# Edits to an antibody Fv against the plasminogen PAN domain

The target was the PAN domain of plasminogen from Notamacropus eugenii.

Target sequence: ESLENYIKTEGASLSNSQKKQFVASSTEECEALCEKETEFVCRSFEHYNKEQKCVIMSENSKTSSVERKRDVVLFEKRI

Starting Fv, with heavy (HC) and light (LC) chains each numbered sequentially: VH: QITLKESGPTLVKPTQTLTLTCTFSGFSLSEKVIQLSWIRQPPGKALEWLALILTKGNTLNNPSLKSRLTVTKDTSKNQVVLTMTNMDPVDTATYYCARYGYLNAFDYWGQGTLVTVSS VL: DIQMTQSPSSLSTSVGDRVTITCRASQGISKSLAWYQQKPGKAPKLLIYEASKLQSGVASRFSGSGSGTDFTFTISSLQPEDVATYFCQQALILPWTFGQGTKLEIK

Predicted structure:
Amino acid sequence: ESLENYIKTEGASLSNSQKKQFVASSTEECEALCEKETEFVCRSFEHYNKEQKCVIMSENSKTSSVERKRDVVLFEKRI
Amino acid sequence: QITLKESGPTLVKPTQTLTLTCTFSGFSLSEKVIQLSWIRQPPGKALEWLALILTKGNTLNNPSLKSRLTVTKDTSKNQVVLTMTNMDPVDTATYYCARYGYLNAFDYWGQGTLVTVSS
Amino acid sequence: DIQMTQSPSSLSTSVGDRVTITCRASQGISKSLAWYQQKPGKAPKLLIYEASKLQSGVASRFSGSGSGTDFTFTISSLQPEDVATYFCQQALILPWTFGQGTKLEIK
Repeated sequence: ESLENYIKTEGASLSNSQKKQFVASSTEECEALCEKETEFVCRSFEHYNKEQKCVIMSENSKTSSVERKRDVVLFEKRI
Repeated sequence: QITLKESGPTLVKPTQTLTLTCTFSGFSLSEKVIQLSWIRQPPGKALEWLALILTKGNTLNNPSLKSRLTVTKDTSKNQVVLTMTNMDPVDTATYYCARYGYLNAFDYWGQGTLVTVSS
Repeated sequence: DIQMTQSPSSLSTSVGDRVTITCRASQGISKSLAWYQQKPGKAPKLLIYEASKLQSGVASRFSGSGSGTDFTFTISSLQPEDVATYFCQQALILPWTFGQGTKLEIK
């Protein structure tokens, strides 16, 4: 599965890292959006289950701060 | 070729329930990031987004109309169905189905179907 | 809900002229804005997405710019086939909302 190339962290969000936002119902949709991105190197995404929202980002936890955020799942590319 | 086409009645009486079908081809709703919306346009007025159906099959409705709207899908027929209850003359509009994708925009539209609500 | 206000509501100008239409959002939407063309009796056609990106197959005379709350749509040299109504749409927060439209005519 494509998500196996990501590190999953439940209840987490990257501070000040949002690049693009989309309506999406699943983490698989978020991953596809991250993989299709061409304006920047997409290194991570967050899925907000209550809001039905994806945020894709160029940062990861090595380049941005991680904060606790309920009902959000952070995914970061292993590479 | 990506196409969408709306079908259903063109005349509805007040209080009746409207049922419209969007038949599409050239894409699948099981594709990641592809969503389909219903949008209406009263004559001479702005477009109004009504509802969408997401890849998981769950739906999100415009809050101003949410109790009146139901959206369902039939993946075996490549169809999405809008049901709108308690129609009123102010609901007279051209109804469109439109595809929304990773562009964050409606990239393909059906031709629309005019629904007139009158006694 | 995010209100989208377009200006002007109508515009009449000559072939070859530069056309500018503006759209203002009631709150910040970053670059999450699209522009559509709608000819009489037809469905809207996507021209610009993400405020400034040209949709595939759309003529290069169409362009968009802006971020935040203020956005501009431009036709660099008006052609006869550009007679239509033009709409902006915010794509950040549901419910998605559209501008009232700008009706463009040729003198």

All structures and effects on binding were predicted by computation, and none was measured.

## 1. HC N104->W + LC W96->L

In the starting design, HC N104 in CDR-H3 hydrogen-bonded to the backbone of target Q21 and touched target F22, while LC W96 in CDR-L3 rested against target V23. In this binder, the paired edits were predicted to reduce binding sharply. The mutant could not be placed reliably on the target, so its contacts were unknown. Tryptophan may have crowded the target strand, or leucine may have covered it poorly, but the effects could not be separated. The starting design remained the current lead.

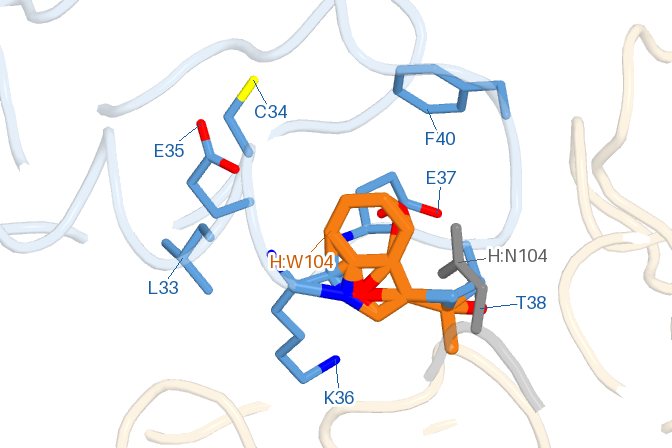
HC N104->W is shown with the old binder laid onto the new pose, the old side chain in gray, the new in orange, and target residues including L33, K36 and F40 in blue. In every panel, a dashed line is a polar contact in that particular model; the discussion ignores those that don't recur across predictions.

## 2. HC L54->N + HC K56->Q

Both CDR-H2 residues lay against a target loop, HC L54 at S25 and HC K56 at S25 and S26. Relative to the current lead, predicted binding was far worse, and the pair was dropped. No dependable model of the complex emerged. The loss of nonpolar surface against the loop was a possible cause, though neither edit could be blamed individually.

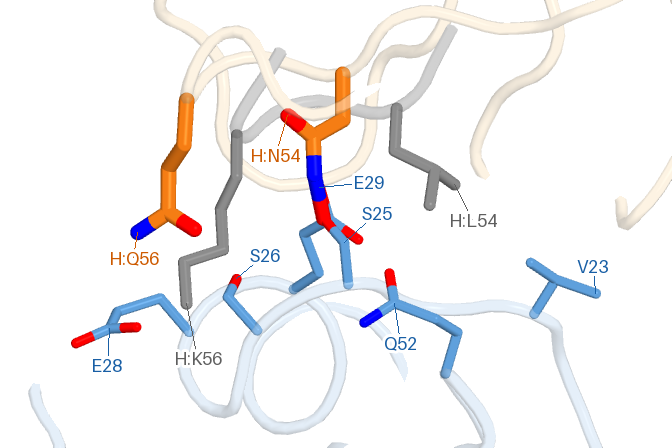
HC L54->N + HC K56->Q is shown with target residues including S25, S26 and Q52.

## 3. HC K56->N

This edit shortened and neutralized the lysine that touched target S25 and S26. The mutant's interface was predicted to bind about as well as before, and the current lead stood. HC N56 stayed against target S25, left S26 and hydrogen-bonded to Q52. Nearby, HC V33 and HC T55 gained hydrogen bonds, while HC K32 lost contact with target A32. The lysine's charge appeared dispensable, which cast tentative suspicion on HC L54->N in mutant 2.

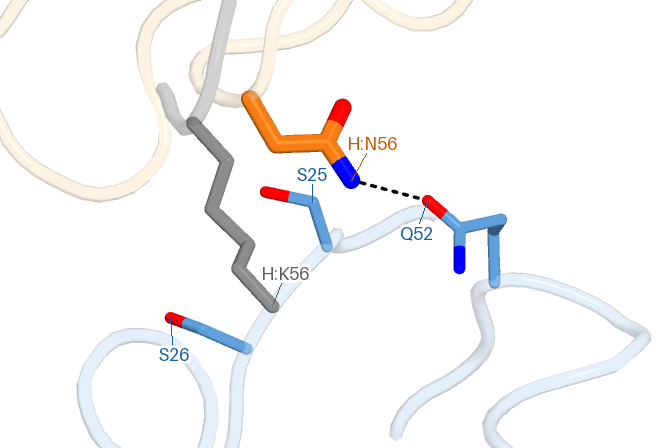
HC K56->N is shown with target S25, S26 and Q52.

## 4. HC Y102->E

HC Y102 in CDR-H3 leaned on K36 of the target helix. Glutamate here was predicted to weaken binding greatly and was not kept. The binding geometry was too uncertain to assign contacts. Although glutamate can pair with lysine, the edit removed an aromatic ring and brought negative charge toward a helix rich in glutamates, and either could have been costly.

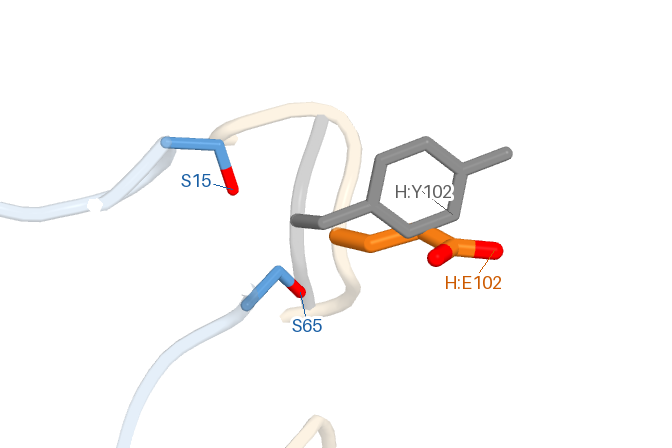
HC Y102->E is shown with target S15 and S65, the old binder laid onto the new pose.

## 5. HC K32->L

HC K32 in CDR-H1 formed a salt bridge with target E31 and touched E28 and A32 on the same helix. The mutant was computed to bind far better than the current lead and replaced it. Leucine gave up the salt bridge and settled against target E28 and E29. The HC V33 backbone gained a hydrogen bond to target E29, HC L54 reached target Q52, and HC Y102 reached target L33. Exposed salt bridges often contribute little, and leucine probably seated the loops better by fitting against the nonpolar stems of the glutamates.

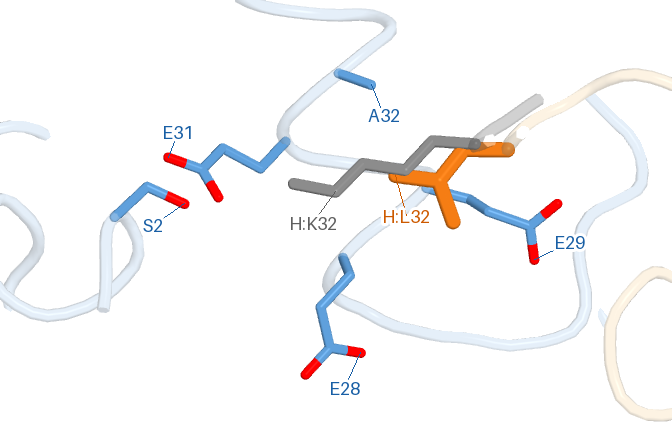
HC K32->L is shown with target residues including E28, E29, E31 and A32.

## 6. HC K56->N

With HC L32 in place, HC K56 touched target S25 and S26 and hydrogen-bonded to S25 through its own backbone. For the asparagine mutant, modelled binding was essentially unchanged, so lysine stayed. HC N56 preserved the interactions with target S25 and bonded to target Q52, but HC N58 lost its own bond to that residue. The exchange of partners may have left no net gain.

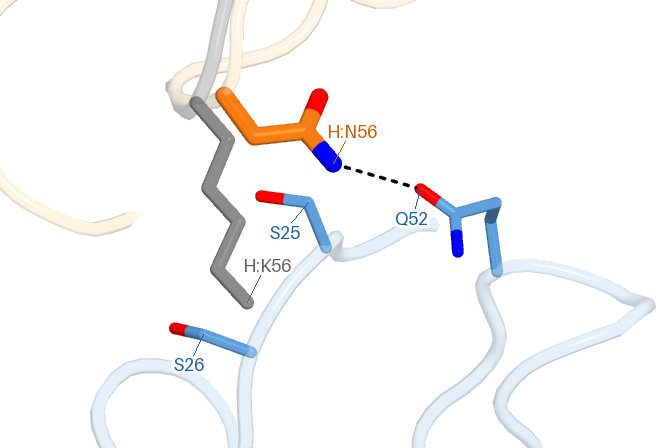
HC K56->N is shown beside target S25, S26 and Q52.

## 7. LC S32->Q

LC S32 in CDR-L1 had no persistent contact with the target. In this binder, glutamine boosted predicted binding, and the edit joined the current lead. LC Q32 lay against target Q21 and hydrogen-bonded to its backbone. The longer side chain apparently spanned a gap that serine could not, outweighing some lost contacts at HC T55 and HC K56.

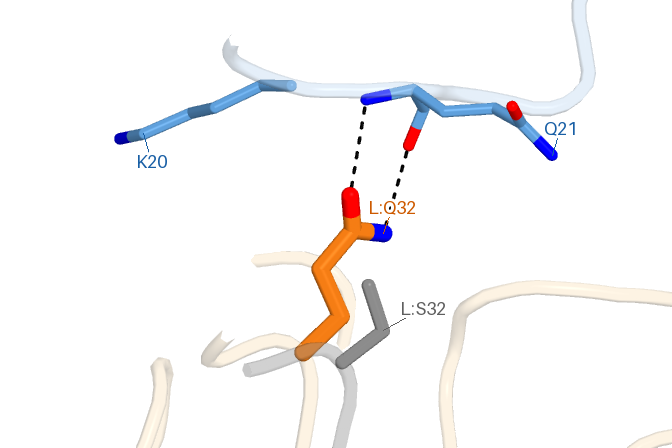
LC S32->Q is shown with target K20 and Q21.

## 8. HC V33->L

HC V33 in CDR-H1 touched target E29 and L33, and its backbone hydrogen-bonded to that glutamate. The mutant and the current lead were roughly equivalent in predicted binding, and valine was retained. Leucine extended to target A32 and K36, but the backbone bond disappeared and HC Y102 lost contact with target L33. The extra bulk seemed to redistribute the packing without improving it.

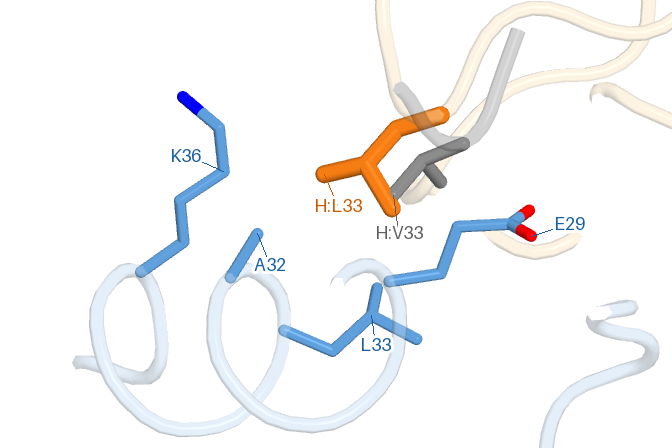
HC V33->L is shown with target E29, A32, L33 and K36.

## 9. LC L92->N

LC L92 in CDR-L3 sat against target Q21 and bonded to it through the binder's backbone. The resulting interface was expected to bind worse, and the edit was discarded. Asparagine nevertheless kept those interactions and added a hydrogen bond to target Q21, while CDR-H2 also gained contacts. The contacts therefore did not explain the decline. One possibility was that stripping water from the amide cost more than the new bond returned.

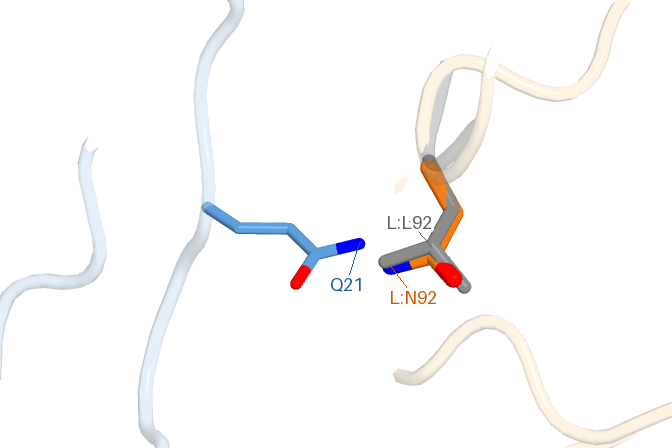
LC L92->N is shown with target Q21.

## 10. LC Q32->S + LC L92->H

LC Q32 and LC L92 both engaged target Q21 through packing and hydrogen bonding. Together, the edits reduced predicted binding, and neither was carried forward. Histidine retained the leucine's contacts, whereas serine no longer held the target. The salt bridge from LC E50 to target K20 and the hydrogen bond from HC T55 to target E29 also vanished, despite added packing in CDR-H1. In light of mutant 7, removing glutamine probably contributed, but the effect of histidine was not isolated.

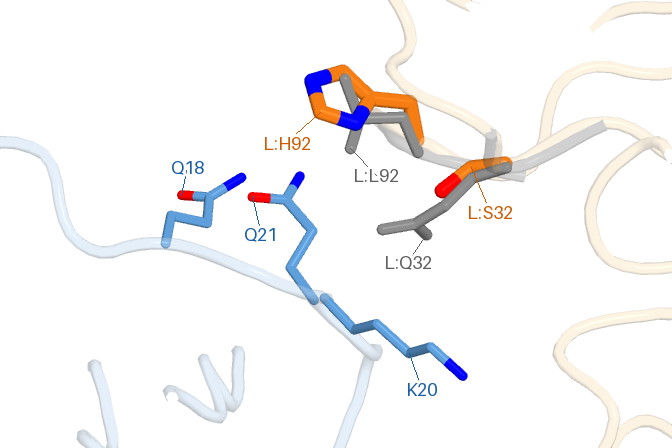
LC Q32->S + LC L92->H is shown with target Q18, K20 and Q21.

## 11. HC K56->N

In the current lead, HC K56 touched only target S25. Against that reference, asparagine again gave comparable computed binding and was not adopted. It kept the same contact, with added packing elsewhere, including HC L60 against target Q52. This part of the target loop seemed to accept either polar side chain.

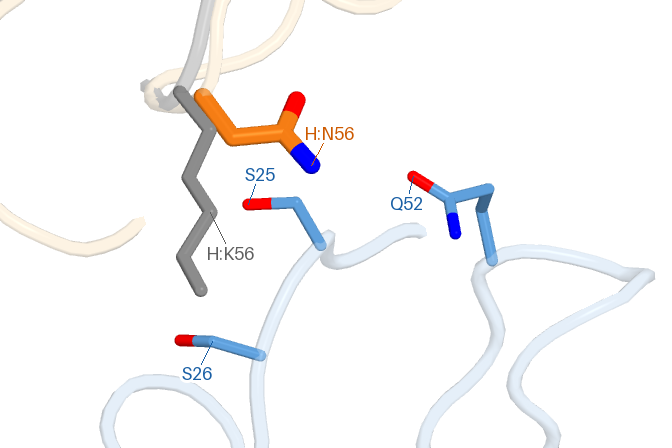
HC K56->N is shown near target S25, S26 and Q52.

## 12. HC Q35->M + HC Y102->F

HC Q35 in CDR-H1 hydrogen-bonded to the backbone of target V23, and HC Y102 covered target A32, L33 and K36. This mutant's interface was predicted to bind slightly better, and it became the current lead. Methionine traded the hydrogen bond for packing against target V23, while phenylalanine kept the tyrosine's helix contacts. HC T55 also gained a hydrogen bond to target S25. More nonpolar side chains plausibly suited these patches, although the small gain could not be assigned to either edit.

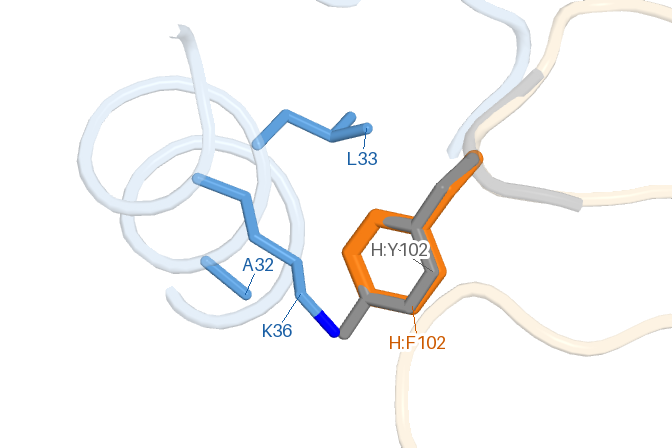
HC Y102->F is shown with target A32, L33 and K36.

## 13. HC L32->H

HC L32 rested on target E28 and E29. Histidine here lowered predicted binding, so leucine was kept. The ring touched the same glutamates, but HC V33 and HC T55 lost their packing against target E29, and HC T55 lost its bond to target S25. As with lysine, a more polar residue of different shape appeared to seat its neighbours less well than leucine did.

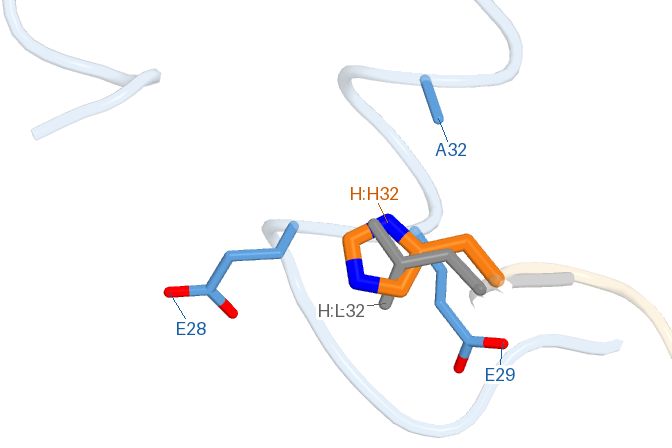
HC L32->H is shown with target E28, E29 and A32.

## 14. LC E50->R + LC K53->H

In CDR-L2, LC E50 formed a salt bridge with target K20 and LC K53 with target E39, although each also lay near a like charge. Predicted binding was far worse than for the current lead, which was retained. The mutant had no trustworthy bound arrangement. Arginine may have repelled target K20, and a mostly neutral histidine would pair poorly with target E39, but the edits were not tested separately.

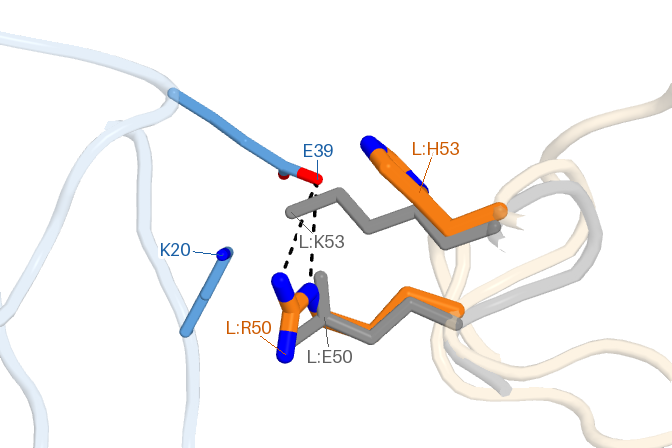
LC E50->R + LC K53->H is shown with target K20 and E39.

## Final design and target preferences

The best design was mutant 12, which carried HC K32->L + HC Q35->M + HC Y102->F + LC S32->Q. It was predicted to bind far better than the start, and its interface was modelled with confidence.

Final sequence: VH: QITLKESGPTLVKPTQTLTLTCTFSGFSLSELVIMLSWIRQPPGKALEWLALILTKGNTLNNPSLKSRLTVTKDTSKNQVVLTMTNMDPVDTATYYCARYGFLNAFDYWGQGTLVTVSS VL: DIQMTQSPSSLSTSVGDRVTITCRASQGISKQLAWYQQKPGKAPKLLIYEASKLQSGVASRFSGSGSGTDFTFTISSLQPEDVATYFCQQALILPWTFGQGTKLEIK

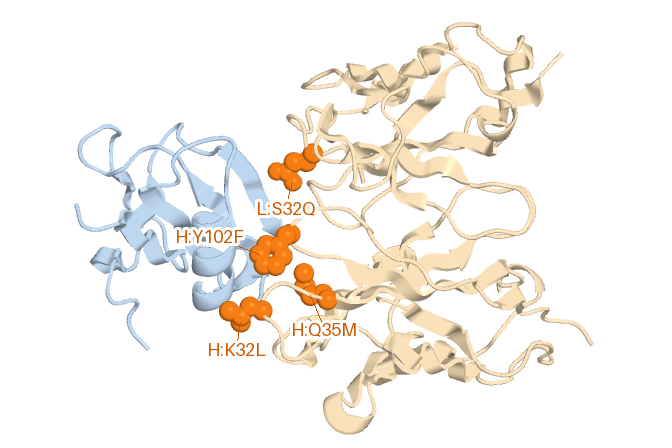
The final complex is shown with the target in pale blue, the binder in pale orange, and the side chains that differ from the start as orange spheres.

Along the target helix, the predictions favored nonpolar packing, most clearly leucine at HC 32 against target E28 and E29. They also favored an aromatic ring at HC 102 over target A32, L33 and K36, with either valine or leucine at HC 33. At the target strand, they favored glutamine at LC 32, long enough to reach the backbone of target Q21, and leucine at LC 92 beside it. Methionine at HC 35, against target V23, and phenylalanine at HC 102 offered a slight joint benefit.

The predictions also favored preserving HC N104 and LC W96 on the strand, HC L54 by target S25, and the charges of LC E50 and LC K53 opposite target K20 and E39, though this evidence came only from paired edits. HC 56 accepted lysine or asparagine. The choices to avoid were lysine or histidine at HC 32, glutamate at HC 102 and asparagine at LC 92. An extra hydrogen bond or salt bridge did not by itself ensure stronger predicted binding.